The target is a DUF1064 domain-containing protein from Planctomycetia, possibly just one domain of it: MNATEKRFEQNVLWTLKAAGEVKSWRYEAVKFRLANNTFYTPDFMVNRADGLVEFVDVKGSGGWEQHTRIKIKVCAEQYPEFVFAGYTEARGSRNRGEFNREEF

The starting binder is a nanobody (VHH): QVQLQESGGGLVQAGGSLRLSCAASGSDFSFDPMGWYRQAPGKQREFVAISNPSLTYYAGSVKGRFTISRDNAKNTVYLQMNSLEPEDTAVYYCNVVADFEDYWGQGTQVTVSA

In silico complex, binder last:
Amino acid sequence: MNATEKRFEQNVLWTLKAAGEVKSWRYEAVKFRLANNTFYTPDFMVNRADGLVEFVDVKGSGGWEQHTRIKIKVCAEQYPEFVFAGYTEARGSRNRGEFNREEF
Amino acid sequence: QVQLQESGGGLVQAGGSLRLSCAASGSDFSFDPMGWYRQAPGKQREFVAISNPSLTYYAGSVKGRFTISRDNAKNTVYLQMNSLEPEDTAVYYCNVVADFEDYWGQGTQVTVSA
């Protein structure tokens, strides 16, 4: 788990658990096979308090690789029973630990 | 060694206001979650408010009445409590989460009389 993922876990997941919005989570718990030799491993599997399972990918301020975004979109269409989201850490040292959510 | 010291509790009439403070020492917590919990007699400790760079959250029962704020230069978190009700009577605890550990203050009593 890298430093960006640790800040996400602390500032988003722990905070949401304290607020009663998240029950638990697991790091790199699931690997999705999207096609032959094509896989996507979300950073976190999140058990939400509303009963939904959310898979999360976390990125630093450098943004998303094109093919990573495509894999998440494909995965979200194949598994409509799950939520897929991406979080990007805000740019700049004074914004360290701030994450912006995008649902796919 | 992490230490948390709450202050600002006391007795107040319903409709009144109090401001709680929690001074942290032993580390810089500017980028970490800091928050407030409370425990009424015979009840479980419950979430009140939490703040970090990403999120600010309030318990539904206090939203619109309480405001959490931070002064990172002083390593201090505040809870401004307005429109207090007798049901807000509890011991209020400061909390910080750092390196996957919870740190707790000793608590400060808030008593709201009818």

The site centres on a helical stretch of the target, roughly E9 to A19, and a nearby loop and strand that include R96, G97, E98 and F99. The binder meets the helix with all its CDR loops and framework residue F47, while CDR1 and CDR2 also reach the target's loop. Residues are numbered sequentially along each chain, not by an antibody scheme, and every change is to the binder. All structures and outcomes here are computed, not measured.

## Candidate 1: N52Q and L55Y

Would N52Q with L55Y help or hurt the interaction? Hurt, and badly, in the prediction. In CDR2, N52 hydrogen-bonds to the target's T15 and the backbone of N11, while L55 rests against the target's V12, T15 and L16. The candidate has no reliable pose. Both replacements are larger and may crowd the helix, but their effects cannot be separated. The starting design remains the running best.

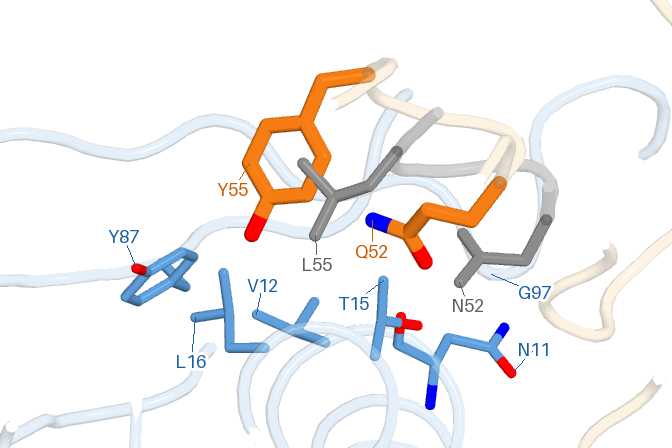
N52Q and L55Y near the target's N11, V12, T15 and L16, with old side chains gray, new ones orange and target residues blue. Only one of the repeated predictions is pictured each time, with dashes for its possible hydrogen bonds; the text counts only contacts that most of the models share.

## Candidate 2: D32N and S54G

Imagine the running best with only D32N and S54G. How would its affinity compare? It is predicted to be roughly unchanged. In CDR1, N32 gives up the hydrogen bond D32 makes to the target's Q10. In CDR2, G54 only grazes the target's E98 and loses serine's bond to the F99 backbone, and binder L55 slips off L16. These contacts seem dispensable here, but neither change is adopted.

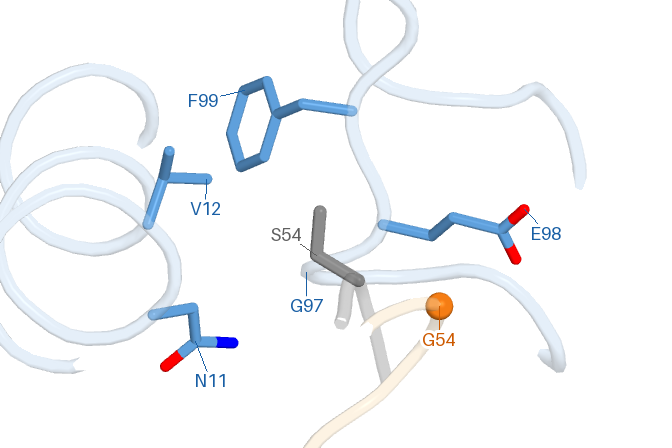
S54G beside the target's G97, E98 and F99.

## Candidate 3: T56N and D102T

Gain, loss or no change from T56N and D102T? A predicted loss, so both are dropped. T56 in CDR2 has no consistent target contact, and D102 in CDR3 merely brushes the target's W14, yet the candidate cannot be placed with confidence. The contacts do not explain this.

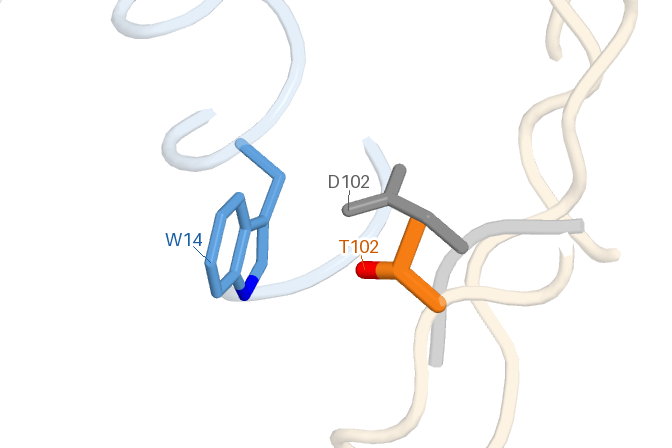
D102T near the target's W14.

## Candidate 4: S54N, Y57F and D99Q

S54N, Y57F and D99Q: keep or toss? Toss, as modelled binding worsens. Binder S54 touches the target's E98 and F99, Y57 in CDR2 lies against L16, A19 and E21, and D99 in CDR3 makes a backbone hydrogen bond to Q10. The changes remove a ring hydroxyl and enlarge the other side chains, but without a dependable pose none can be singled out.

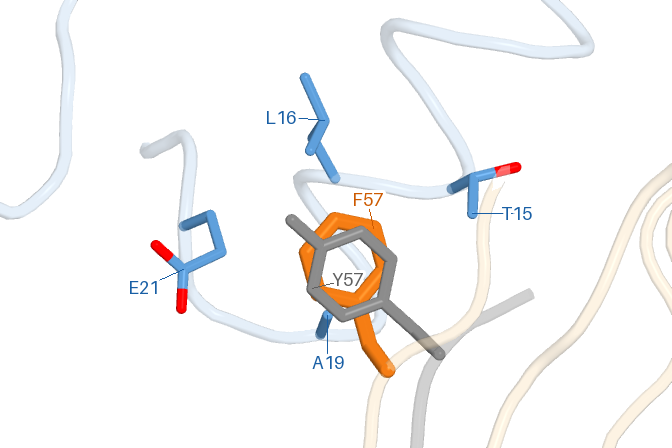
Y57F near the target's L16, A19 and E21.

## Candidate 5: Y57V and D99N

Suppose you might order the variant with Y57V and D99N. Should it bind better or worse? Far better, by prediction, and it becomes the running best. Where tyrosine reaches the target's L16, A19 and E21, V57 sits against T15 and A19. A compact, branched side chain may suit their small methyl-bearing surfaces. N99 keeps the backbone bond to the target's Q10 while shedding a negative charge, and binder S54 stops leaning on E98. The credit belongs to the pair.

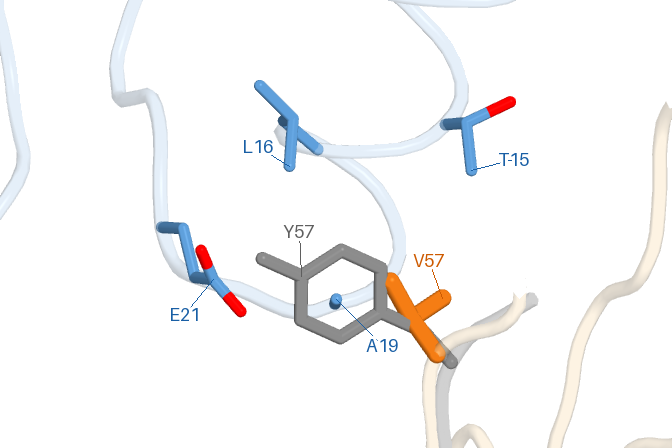
Y57V near the target's T15, L16, A19 and E21.

## Candidate 6: V97R

Would V97R help or hurt? It is predicted to help, and it is carried forward. This CDR3 position lies against the target's W14 both before and after. Arginine offers a longer chain and a flat, positively charged tip, which can pair well with a tryptophan ring. That explanation is an inference, but the gain belongs to this change alone.

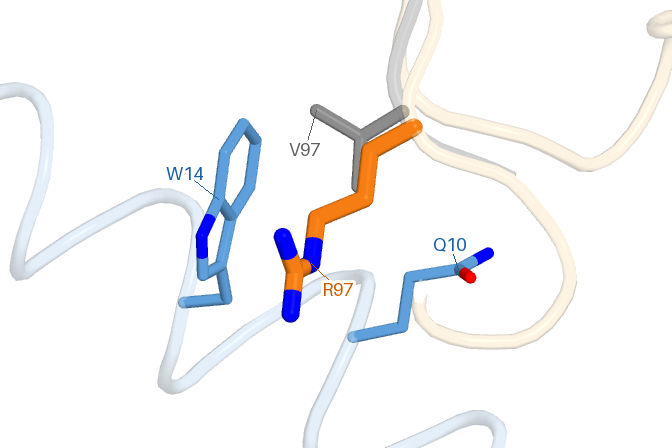
V97R near the target's Q10 and W14.

## Candidate 7: N52R and L55I

Picture the running best with N52R and L55I. Where would its affinity stand? Much lower, in the model, so both are rejected. No trustworthy pose emerges. Arginine is probably too long to reproduce N52's bonds to the target's N11 and T15. Isoleucine branches closer to the backbone than leucine and may also fit the V12, T15 and L16 patch differently.

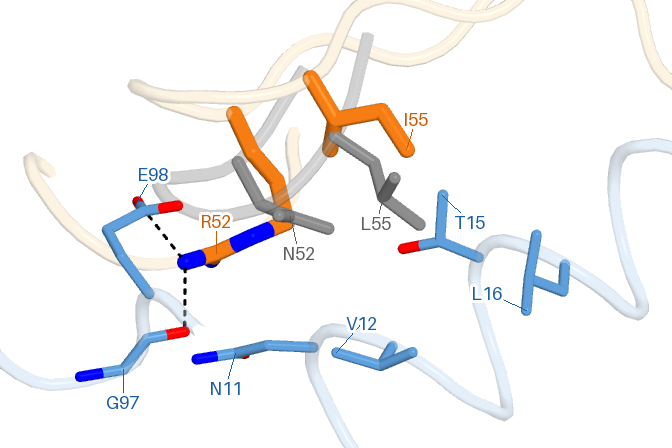
N52R and L55I near the target's N11, V12, T15 and L16.

## Candidate 8: D32N, A98D and F100N

Gain, loss or no change from D32N, A98D and F100N? A computed gain, making this the running best. N32 again loses the hydrogen bond to the target's Q10. In CDR3, position 98 only skims Q10 as either residue. F100, by now just grazing the target's K6, E9 and Q10, becomes an asparagine in faint contact with E9 and W14. No new firm contact explains the gain, though a polar residue may suit this edge better than a little-used aromatic ring.

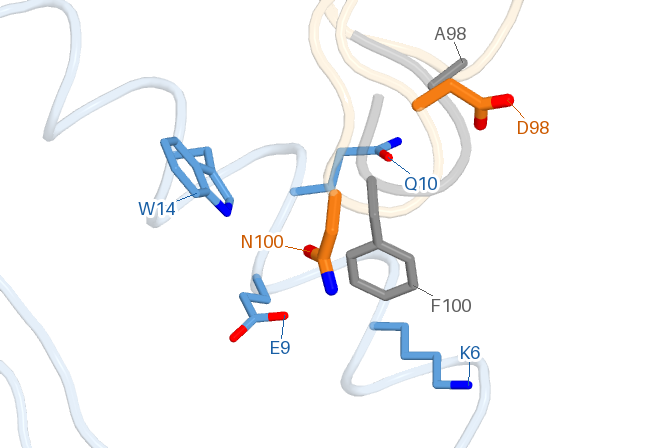
F100N and A98D near the target's K6, E9, Q10 and W14.

## Candidate 9: S54T and N100V

S54T and N100V: keep or toss? Either would do, since predicted binding is about the same, and the running best stands. Binder S54 now hydrogen-bonds to the backbone of the target's G97 and F99. Threonine preserves those bonds and adds contact with V12 and F99, while V100 loses asparagine's faint contacts. Extra contact at one position need not improve the whole.

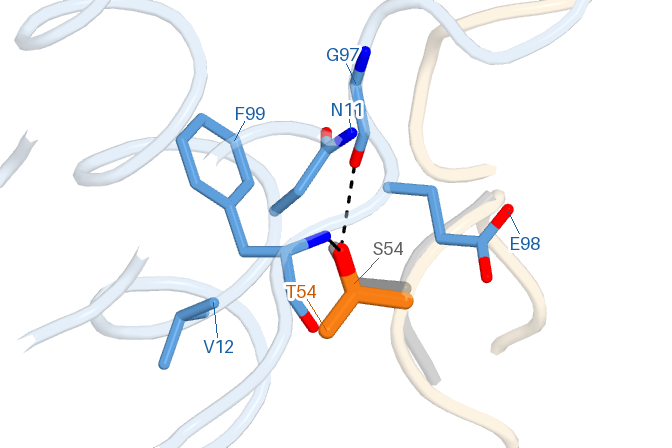
S54T near the target's V12, G97 and F99.

## Candidate 10: P53L and D98Y

Is a variant with P53L and D98Y worth ordering? No, it is expected to bind far worse. P53 in CDR2 sits against the target's G97 and E98, and binder D98 lightly touches Q10. The candidate finds no convincing pose. Losing proline may loosen CDR2, although either bulkier side chain could also obstruct the fit.

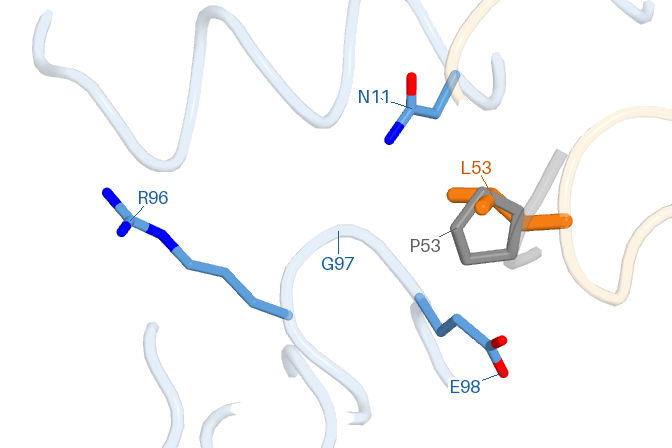
P53L near the target's R96, G97 and E98.

## Candidate 11: P53Y and V57Q

Would P53Y with V57Q help or hurt? Hurt severely, the prediction says, and both are discarded. The binder's placement is again uncertain. Tyrosine puts a large ring where proline meets the target's G97 and E98, and glutamine puts a longer, polar chain where valine meets T15 and A19. Either could spoil a close fit.

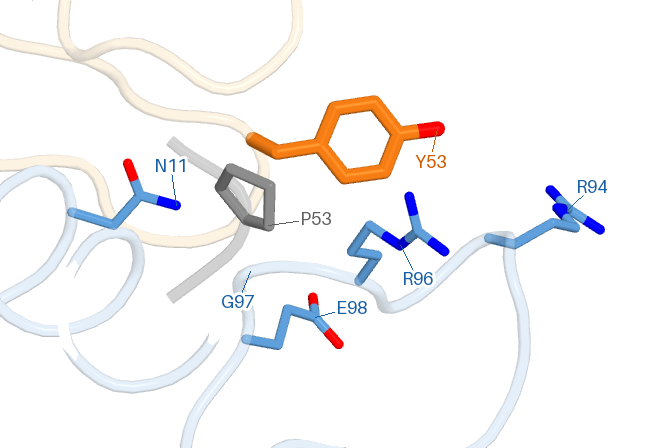
P53Y near the target's R96, G97 and E98.

## Candidate 12: R97V and N99D

Imagine restoring the starting residues with R97V and N99D. How would affinity compare? It is predicted to be lower, so R97 and N99 stay. V97 no longer rests on the target's W14 and only brushes Q10. D99 keeps the backbone bond to Q10, which does not need a particular side chain. The lost tryptophan contact is a likely cause, though the restored negative charge could contribute.

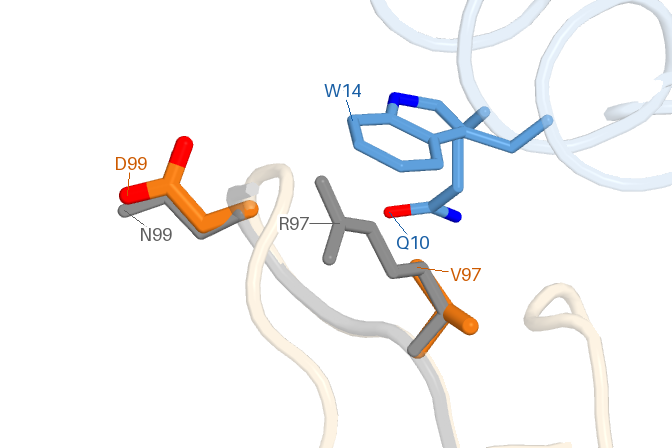
R97V and N99D near the target's Q10 and W14.

## Candidate 13: P33K and R97K

Gain, loss or no change from P33K and R97K? A large predicted loss, with no credible pose, and neither is kept. P33 in CDR1 nestles against the target's Q10 and N11, where a long, charged lysine may not fit. K97 retains the charge but lacks the flat tip that arginine can offer the target's W14. This pairing cannot show whether lysine alone would serve at 97.

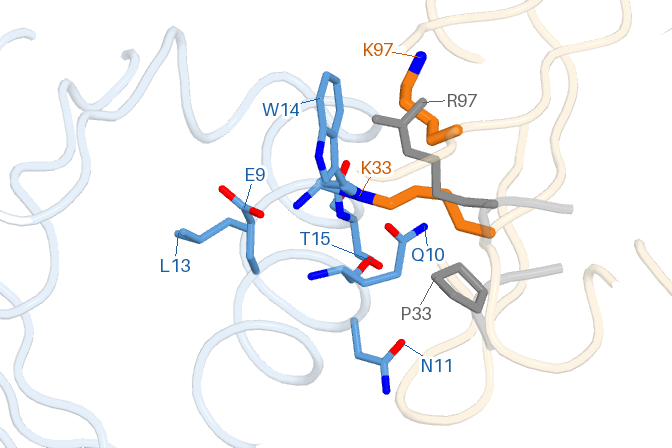
P33K and R97K near the target's Q10, N11 and W14.

## Candidate 14: P53A, L55F and R97Y

P53A, L55F and R97Y: keep or toss? Toss, because computed binding falls sharply. A53 retains contact with the target's E98 but loses G97. F55 adds V12 to leucine's current T15 and L16 contacts, and Y97 adds Q10 to W14. Meanwhile, binder V57 loses T15. The rings touch more of the target but, along with the missing proline, may shift CDR2 out of its preferred position.

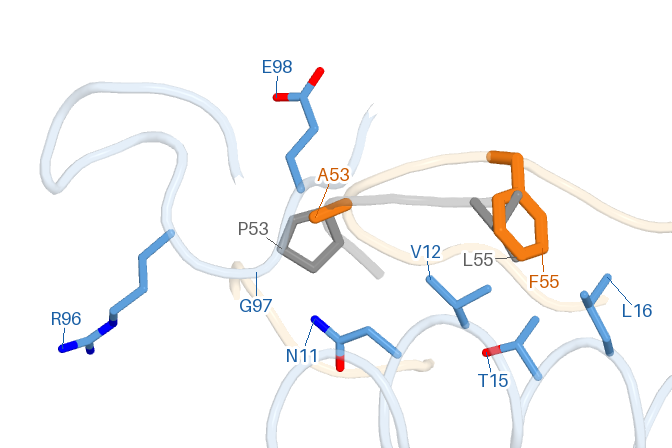
L55F and P53A near the target's V12, T15, L16, G97 and E98.

## Candidate 15: I50P and L55Y

If you ordered the variant with I50P and L55Y, should you expect better or worse binding? Far worse, by prediction, so it is set aside. Binder I50 and L55 both lean on the target's T15, and L55 also meets L16. With no settled pose, the cause is open. Proline may distort the start of CDR2, and tyrosine may be too bulky at 55.

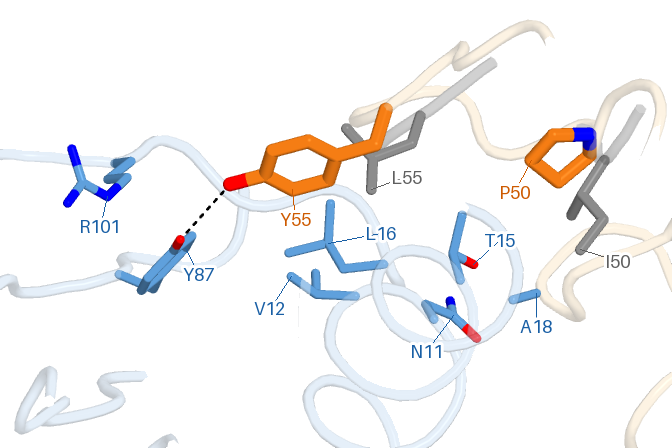
L55Y and I50P near the target's T15, L16 and A18.

## Candidate 16: I50Q

Would I50Q help or hurt? It hurts in the model, and isoleucine stays. Q50 still lies against the target's T15 and even adds a hydrogen bond to it. A polar group must give up water to enter an interface, and the new bond may not repay that cost or replace isoleucine's nonpolar fit.

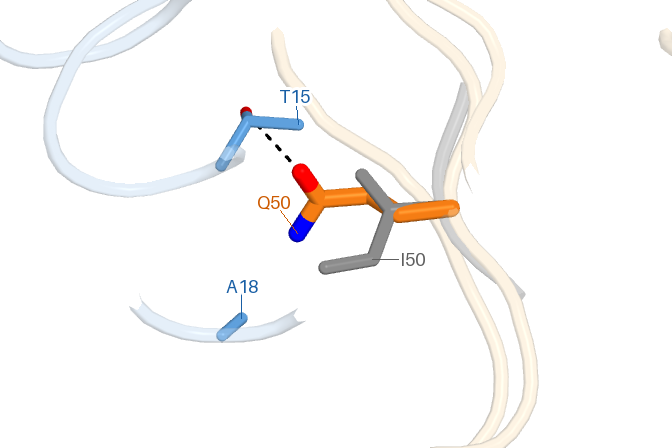
I50Q near the target's T15 and A18.

## Candidate 17: R97V

Imagine the running best with R97V alone. How would its affinity compare? Lower, as predicted here, so R97 is retained. Valine again loses the target's W14 and only skims Q10. With binder N99 left in place, this shows that giving up the arginine is enough to cause a predicted loss.

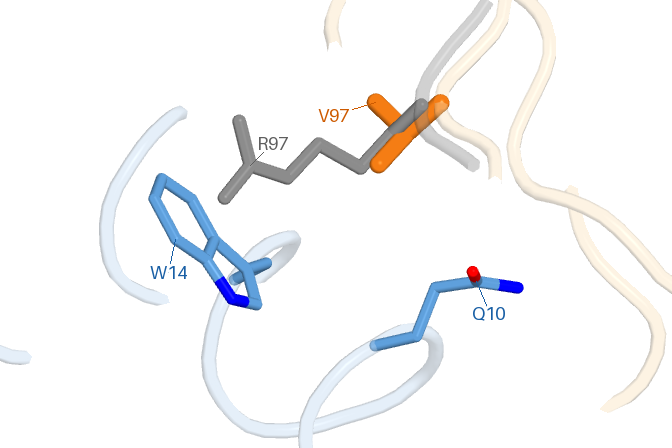
R97V near the target's Q10 and W14.

## What the target wants

The best design overall is candidate 8, which carries D32N, Y57V, V97R, A98D, D99N and F100N. It has a confidently modelled interface and is predicted to bind far better than the start.

Its sequence is: QVQLQESGGGLVQAGGSLRLSCAASGSDFSFNPMGWYRQAPGKQREFVAISNPSLTVYAGSVKGRFTISRDNAKNTVYLQMNSLEPEDTAVYYCNVRDNNEDYWGQGTQVTVSA

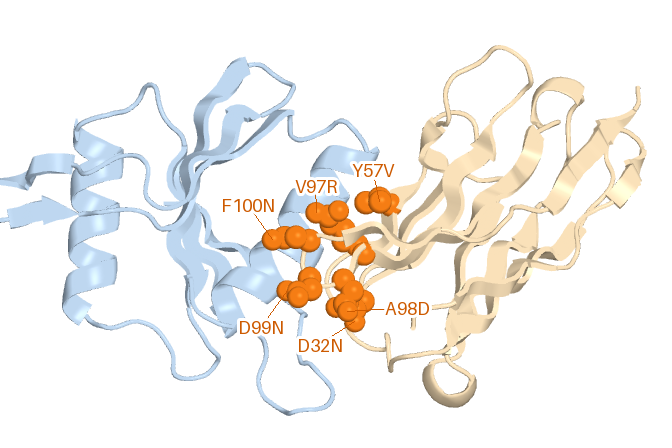
The whole final complex, with the target pale blue, the binder pale orange and side chains that differ from the start as orange spheres.

The predictions favor a close-fitting CDR2 along the target's helix. That means nonpolar I50, L55 and V57 around the target's T15, L16 and A19, with the short amide of N52 bonding to N11 and T15. Binder P53 and S54 meet the target's G97 to F99, and position 54 appears tolerant of glycine or threonine. Binder F31 and P33 hold the region around the target's Q10, N11 and R96, while F47 covers A18 and A19, although F31 and F47 were never varied.

In CDR3, the predictions favor arginine at 97 against the target's W14, the best-supported single preference. Binder position 99 bonds to Q10 through its backbone, with asparagine in the best design. Positions 32, 98 and 100 make only light contact and end up polar.

The predictions argue against valine at 97 and glutamine at 50, each tested alone. Candidates that enlarge N52, put an aromatic ring at 55, or replace P33 or P53 all fare far worse, though always with other changes present. Across these models, an added contact or hydrogen bond is a poorer guide than a side chain whose size and polarity suit its place.